Target, a DUF7124 domain-containing protein: MTSETMTLAFELAALQRTREPQAVVVDARRWAQHVGLLSADPDAADVFSAEHLVRRDFQVRSTFLSLRRLSSRFQTERHVLVGDASEQPESLPQDGWEYLGLEDAATAAGWDLEDPETTSRTRWSRWSDRVSRTRK

Starting antibody Fv, each chain numbered sequentially: VH: EVQLVESGGGLVQPGGSLRLSCAASGFTFSSYFRNWVRQAPGKGLEWVGQIIEIFGTSTTHYAESVKGRFTISRDDSKNSLYLQMNSLKTEDTAVYYCAREKRGSPKGIDYWGQGTTVTVSS VL: DIVMTQTPLSLSVTPGQPASISCKSSQSLLLEGRYTFLNWVLQKPGQSPQRLIYEVSKRDSGVPDRFSGSGSGTDFTLKISRVEAEDVGVYYCMQHLDLYTFGQGTKLEIK

Computed backbone of the complex, before any changes:
């Protein structure tokens, strides 16, 4: 028997890009022992969590010390940060933390993302196609 | 079309070993939680175990009745799931199904294979 | 472990008549005030199991609307408004909140 235990932290910016943030957190709690937020702006995180009904086991700032304290508080086998950027932040402790960009995490976990580019591209594509066909 | 095809069942003596395979087609199996479920003759369904791939690492869970004797593994290049059964008991006699569960939502197992029969008898 | 208890274990129904199956869980299947981890599964004679209802009341694709699920927390019901010959088989409730547990099954037969 073994289930690797996990503490999962979402950057607020990453979670904001998901289609249904509550559904993502509920899903994550099926396999992660602790789920919470990382934000440079705690008021924005509070507003977001209230608006989307996101229950947090923790909320900390995006600093090296905050992440070190978090891994000491929640002594799971893995500590994973899901962030908005493809590259991990310099503040991430190298020891005991793993980083995953949101698109990779969503693909791996089956989470739906908002796609502002798809929506914007679709509108521009339809308009562009219509103009092109008309001039022919 | 989605297919799950189990194989490797057969007759084995108590204390013996057997390895079941499940080949998936029509979808990428590693994008799902992968389960084994069994059904003893004339009995109901019993979950056996699962393998979960989350963030580059595999995690397995097992029913208490099979812990330490059964091992679930996979081969993503062959889109396949395996069940290694050791120290088999007569109580392990059943039809074994592989089953998938879509990630990211609370919908549960959405597809079962055809099953393969394991008989543990002297 | 979450224990799932079904009643009755067997039903014999005249075609066209309704059928009702009860399922009780030993603890609430509701998570975060929104998601309930209760499915209904049908195994027709000689076939593999198939999902019928998910999230208590949501019919899987292709499931006729004579099937309906209801309930909350720990008490759940599957109803068939008018039983047809193709409905014969064994019905299981299943929880997937904490690993997976099935009810004992309810065998539905036609009189």
């Amino acid at each position: 028997m073994t289930s690797e235990t996990m503490t999962l932290a979402f950057e607020l910016a990453a979670l904001q890009r998901t289609r249904e943030p509550q559904a993502v957190v509920v899903d994550a709690r099926r396999w992660a022992q602790h789920v919470g937020l990382l934000s440079a702006d705690p008021d924005a995180a509070d507003v977001f969590s209230a608006e989307h009904l996101v229950r947090r086991d923790f909320q900390v700032r995006s600093t090296f010390l905050s992440l070190r304290r978090l891994s000491s508080r929640f002594q799971t086998e893995r500590h994973v940060l899901v962030g908005d950027a493809s590259e991990q932040p310099e503040s991430l402790p190298q020891d005991g933390w793993e980083y995953l960009g949101l698109e990779d995490a969503a693909t791996a976990a089956g989470w739906d993302l908002e796609d502002p580019e798809t929506t914007s591209r679709t509108r521009w594509s339809r308009w562009s196609d219509r103009v092109s066909r008309t001039r022919k | 079309e989605v297919q799950l095809v189990e194989s490797g069942g057969g007759l084995v003596q108590p204390g013996g070993s057997l390895r079941l395979s499940c080949a998936a087609s029509g979808f990428t199996f590693s994008s799902y939680f992968r389960n084994w479920v069994r059904q003893a003759p004339g009995k109901g369904l019993e979950w056996v175990g699962q393998i979960i791939e989350i963030f580059g690492t595999s995690t397995t869970h097992y029913a208490e009745s099979v812990k330490g004797r059964f091992t679930i593994s996979r081969d993503d290049s062959k889109n396949s799931l395996y069940l290694q059964m050791n120290s088999l008991k007569t109580e392990d006699t059943a039809v074994y199904y592989c089953a998938r569960e879509k990630r990211g939502s609370p919908k549960g197992i959405d597809y079962w294979g055809q099953g393969t029969t394991v008989t543990v008898s002297s | 472990d979450i224990v799932m208890t079904q009643t009755p274990l067997s039903l014999s129904v005249t075609p066209g008549q309704p059928a009702s199956i009860s399922c009780k869980s030993s603890q609430s299947l509701l998570l975060e005030g929104r998601y309930t981890f209760l499915n209904w599964v049908l195994q027709k004679p000689g076939q593999s199991p198939q999902r019928l209802i998910y999230e208590v009341s949501k019919r899987d694709s292709g499931v006729p609307d004579r099937f309906s699920g209801s309930g909350s927390g720990t008490d759940f019901t599957l109803k068939i408004s008018r039983v047809e010959a193709e409905d014969v088989g064994v019905y299981y409730c299943m929880q997937h909140l904490d690993l997976y547990t099935f009810g004992q099954g309810t065998k539905l037969e036609i009189k």

Every structure and outcome here is computed rather than measured, with each effect judged by comparing predicted interfaces.

## Trial 1

Problem: Does H:G104H weaken the starting design's binding? (H: and L: mark the binder's heavy and light chains; unprefixed residues are the target's.)

Solution: Yes, predicted binding is far weaker. In CDR-H3, the backbone of H:Gly104 hydrogen-bonds to Asp27 and to the backbone of Ala109. The histidine variant has no reliable pose, but so close an approach probably leaves little room for a side chain.

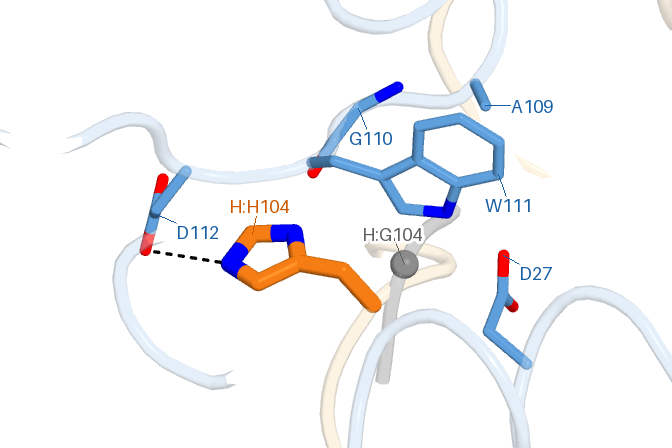
H:G104H near Asp27, Ala109 and Trp111, with the old side chain gray, the new one orange and target residues blue. In every panel, a dashed line is a polar contact in that particular model; the text follows the consensus of the predictions, so the two can differ.

## Trial 2

Problem: What is the net effect of making H:F55T and L:L31Y in the running best?

Solution: A large net loss in predicted binding. In CDR-H2, H:Phe55 nestles among Met6, Trp31, Val80, Leu100, Ala105, Ala108 and Trp111, whereas L:Leu31 only grazes Val26. Threonine probably cannot fill that hydrophobic pocket, though the variant's placement is uncertain and neither replacement is tested alone.

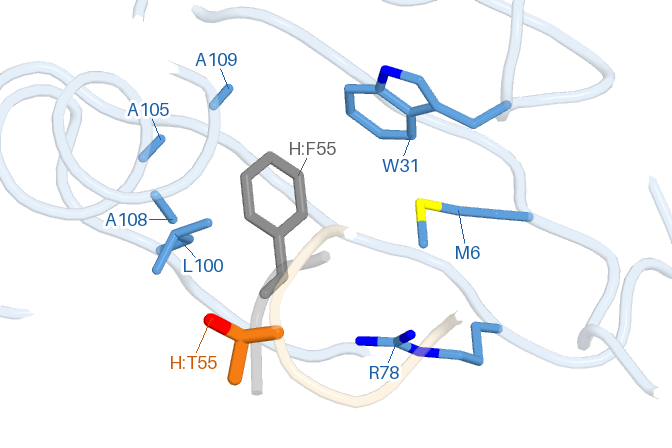
H:F55T among Met6, Trp31 and Leu100.

## Trial 3

Problem: Can you tell whether H:R103P with H:G104A compromises binding?

Solution: Yes, modelled binding is compromised. H:Arg103 hydrogen-bonds to the Ala108 backbone and rests against Ala109. Proline cannot donate that bond, and alanine may crowd the glycine's site, but no dependable pose confirms either explanation.

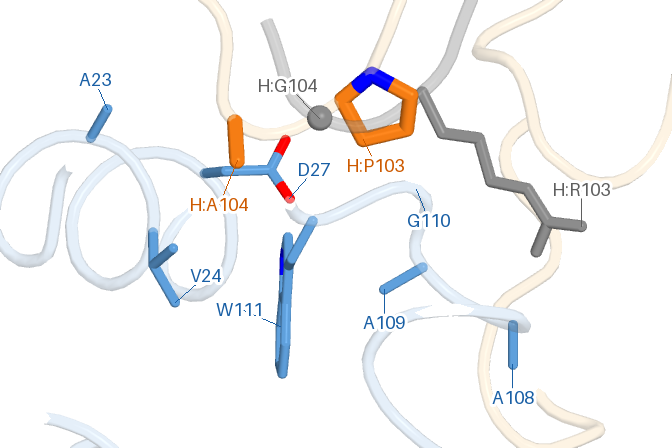
H:R103P and H:G104A beside Asp27, Ala108 and Ala109.

## Trial 4

Problem: Would L:F37Y disrupt binding to the target?

Solution: Yes, binding is predicted to suffer. L:Phe37, in CDR-L1, lightly brushes Arg30. The added hydroxyl may be hard to accommodate, but the variant cannot be placed reliably, so the cause stays open.

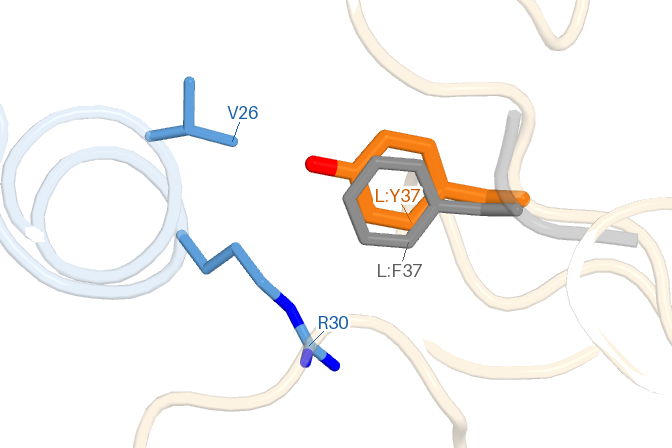
L:F37Y, laid onto the earlier design's pose, near Val26 and Arg30.

## Trial 5

Problem: Is H:I54W deleterious to binding?

Solution: Yes, it is predicted to be deleterious. H:Ile54 lies against Trp31, and its backbone hydrogen-bonds to Arg78. Tryptophan yields no trustworthy pose and may be too bulky beside the pocket holding H:Phe55.

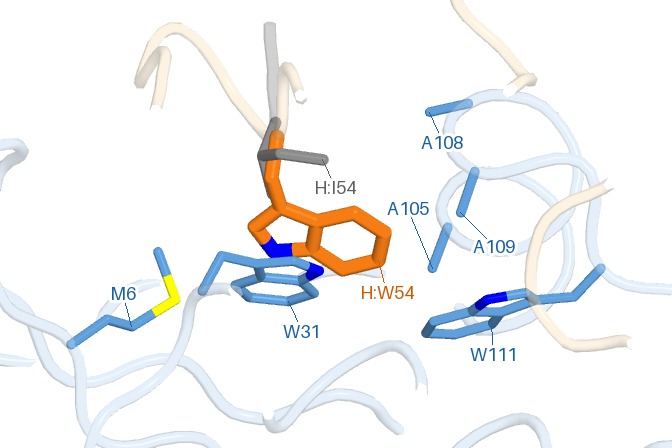
H:I54W near Trp31, Ala109 and Trp111.

## Trial 6

Problem: If you tried H:P106L, what outcome would you anticipate?

Solution: A large improvement in predicted binding, and this variant replaces the start as the running best. H:Pro106, in CDR-H3, makes no lasting target contact, while leucine reaches Ala23, Val26 and Asp27. Covering this helix face likely outweighs the loss of the hydrogen bond from H:Gly104 to Asp27. L:Arg34 also gains a salt bridge with Glu20.

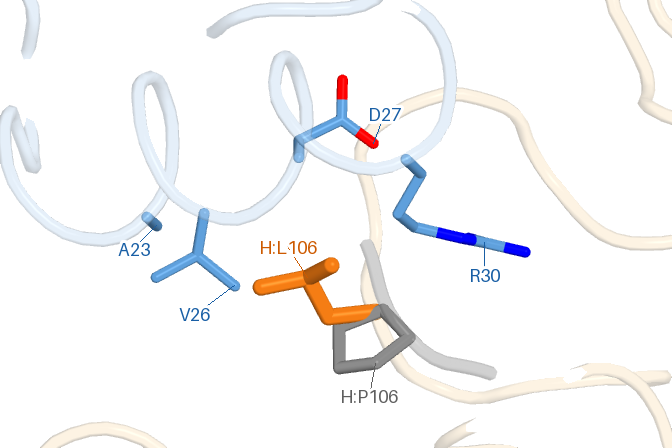
H:P106L beside Ala23, Val26 and Asp27.

## Trial 7

Problem: Does H:I52V with L:Y35F weaken binding?

Solution: No, the pair strengthens predicted binding, and both replacements carry forward. H:Ile52 only skims Trp31, and valine makes no stable contact. L:Phe35 keeps the tyrosine's packing against Gln22, Ala23 and Val26 while giving up hydrogen bonds to Glu20 and the Ala23 backbone. Meanwhile, the H:Ile54 backbone bonds to Arg78 and H:Phe55 picks up Val80. CDR-H2 may be settling better, but neither replacement can be credited alone.

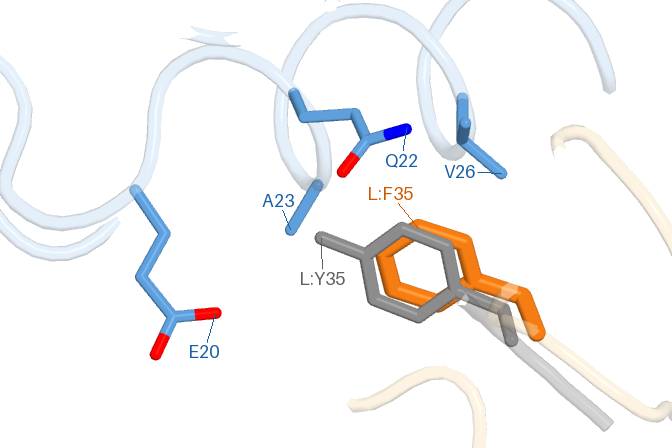
L:Y35F near Glu20, Gln22, Ala23 and Val26.

## Trial 8

Problem: What is the net effect when the running best takes on L:F37E?

Solution: A net loss in computed binding. L:Phe37 now leans on Arg30. Glutamate could in principle pair with that arginine, yet it holds no consistent target contact. The site seems to prefer a flat, nonpolar ring to an opposite charge.

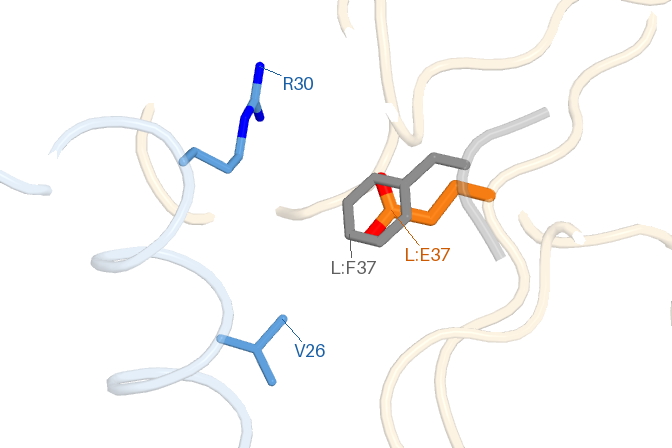
L:F37E beside Val26 and Arg30.

## Trial 9

Problem: Can you say whether L:F35L compromises binding?

Solution: It does, according to the prediction. L:Phe35 spans Gln22, Ala23 and Val26, whereas leucine retains only Val26. Hydrophobicity alone appears insufficient without the ring's reach along the helix.

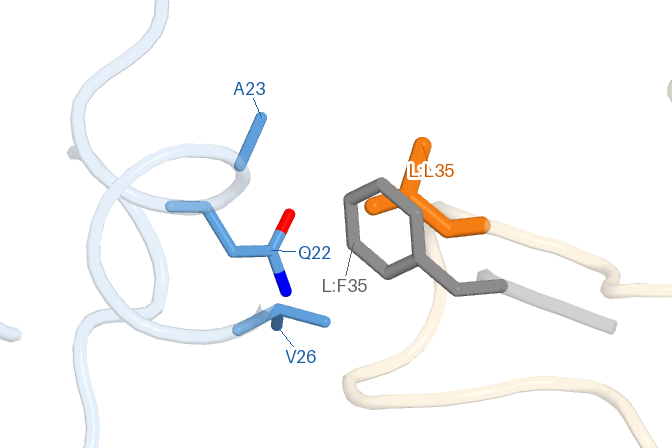
L:F35L near Gln22, Ala23 and Val26.

## Trial 10

Problem: Would H:G104Q disrupt binding?

Solution: Yes, modelled binding is severely disrupted. Glutamine touches Trp111 and hydrogen-bonds to the Asp112 backbone, but the glycine's backbone bond to Ala109 disappears. Together with the histidine result, this suggests that side-chain contacts are a poor substitute for a close backbone approach.

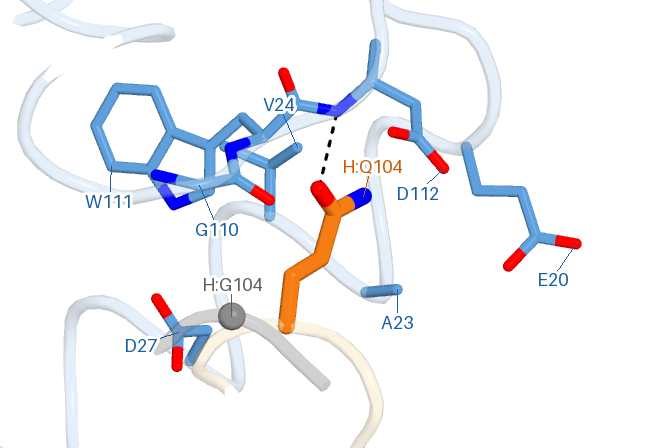
H:G104Q near Asp27, Trp111 and Asp112.

## Trial 11

Problem: Is H:F55L with H:E101Y deleterious to binding?

Solution: Yes, strongly so in the prediction. H:Leu55 keeps Met6, Trp31, Leu100 and the backbone bond to Arg78, but loses Val80, Ala105, Ala108 and Trp111. In CDR-H3, the salt bridge from H:Glu101 to Arg30 gives way to a glancing tyrosine contact. An underfilled pocket is a plausible cause, though either replacement could contribute.

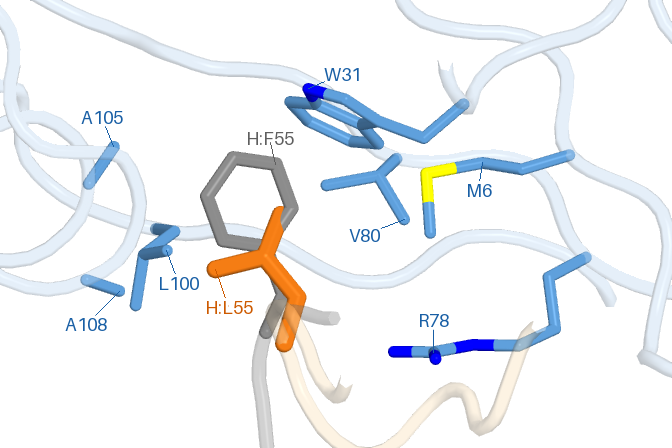
H:F55L among Met6, Trp31, Val80 and Leu100.

## Trial 12

Problem: What would you anticipate from H:R103K?

Solution: An improvement in predicted binding, so lysine joins the running best. It gives up the arginine's hydrogen bond to Ala108 and only grazes Ala108, Ala109 and Gly110. Elsewhere, H:Ile54 and H:Phe55 gain Ala109, and H:Leu106 regains Val26. Against that, H:Ile54 loses its Arg78 bond, H:Phe55 loses Val80 and H:Glu101 loses its salt bridge. These mixed changes do not clearly explain the gain.

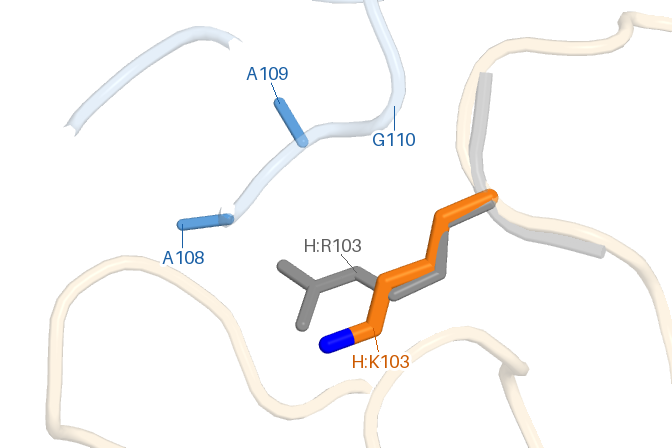
H:R103K beside Ala108, Ala109 and Gly110.

## Trial 13

Problem: Does H:F55V with H:G104F weaken binding?

Solution: Yes, computed binding falls sharply. H:Val55 reaches only Val80 and Leu100 and loses the backbone bond to Arg78. H:Phe104 meets Ala23, Val24, Asp27, Gly110 and Trp111, but forfeits the backbone bond to Ala109. The new packing apparently cannot repay these combined losses.

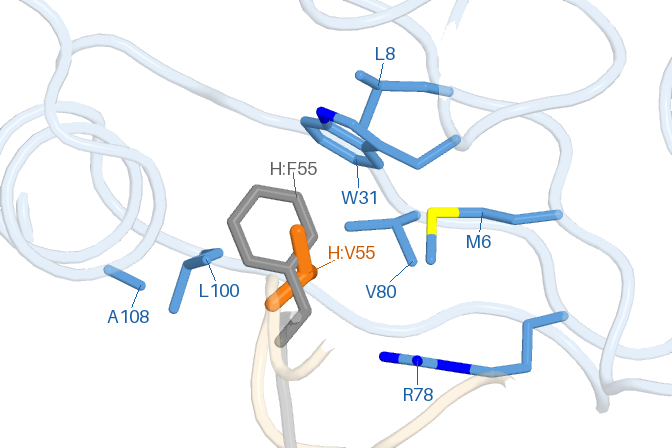
H:F55V near Trp31, Val80 and Leu100.

## Trial 14

Problem: What is the net effect of adding H:S58Y and L:E32Y to the running best?

Solution: A net loss in predicted binding. H:Ser58 sits against Met1, while its tyrosine replacement merely brushes Thr2. L:Tyr32 keeps Val26, lies against Arg55 and hydrogen-bonds to Arg29, but lacks the glutamate's salt bridge to Arg55 and backbone bond to Gln22. Losing a negative charge beside these arginines may matter, though the two effects cannot be separated.

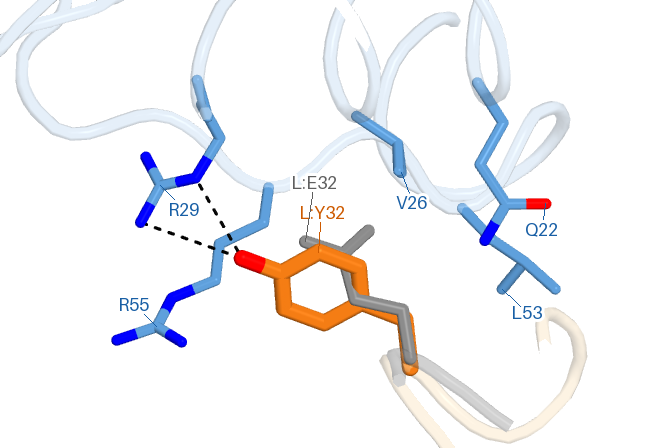
L:E32Y near Gln22, Val26, Arg29 and Arg55.

## What the predictions favor

The overall best comes from trial 12 and carries H:I52V, H:R103K, H:P106L and L:Y35F. It is predicted to bind far better than the start, with a confidently modelled interface.

Final design: VH: EVQLVESGGGLVQPGGSLRLSCAASGFTFSSYFRNWVRQAPGKGLEWVGQIVEIFGTSTTHYAESVKGRFTISRDDSKNSLYLQMNSLKTEDTAVYYCAREKKGSLKGIDYWGQGTTVTVSS VL: DIVMTQTPLSLSVTPGQPASISCKSSQSLLLEGRFTFLNWVLQKPGQSPQRLIYEVSKRDSGVPDRFSGSGSGTDFTLKISRVEAEDVGVYYCMQHLDLYTFGQGTKLEIK

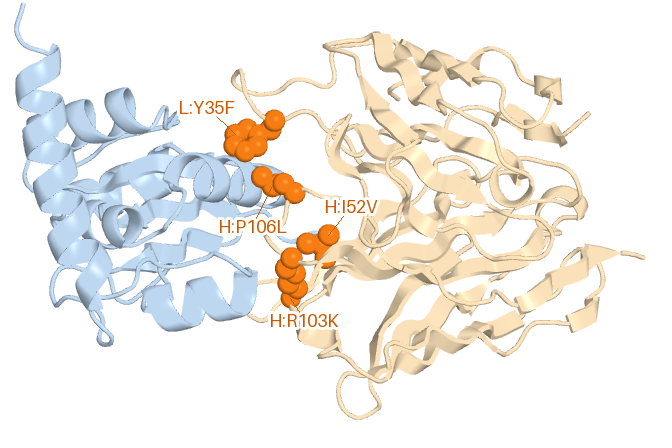
The final complex, with the target pale blue, the binder pale orange and side chains that differ from the start as orange spheres.

The predictions favor H:Phe55 filling the hydrophobic pocket around Met6, Trp31 and Leu100, with the moderately sized H:Ile54 beside it. They also favor H:Gly104, whose lack of a side chain probably lets its backbone meet Ala109.

Along the helix from Gln22 to Arg30, they favor nonpolar cover from H:Leu106 and the rings of L:Phe35 and L:Phe37. Complementary charges flank this patch, pairing L:Glu32 with Arg55 and L:Arg34 with Glu20, although neither pair is tested alone.

They argue against adding a side chain at H:Gly104, putting tryptophan at H:Ile54, shrinking L:Phe35, or giving L:Phe37 a hydroxyl or a negative charge. Shrinking H:Phe55 also looks costly, since every variant that does so fares far worse, albeit always alongside another replacement.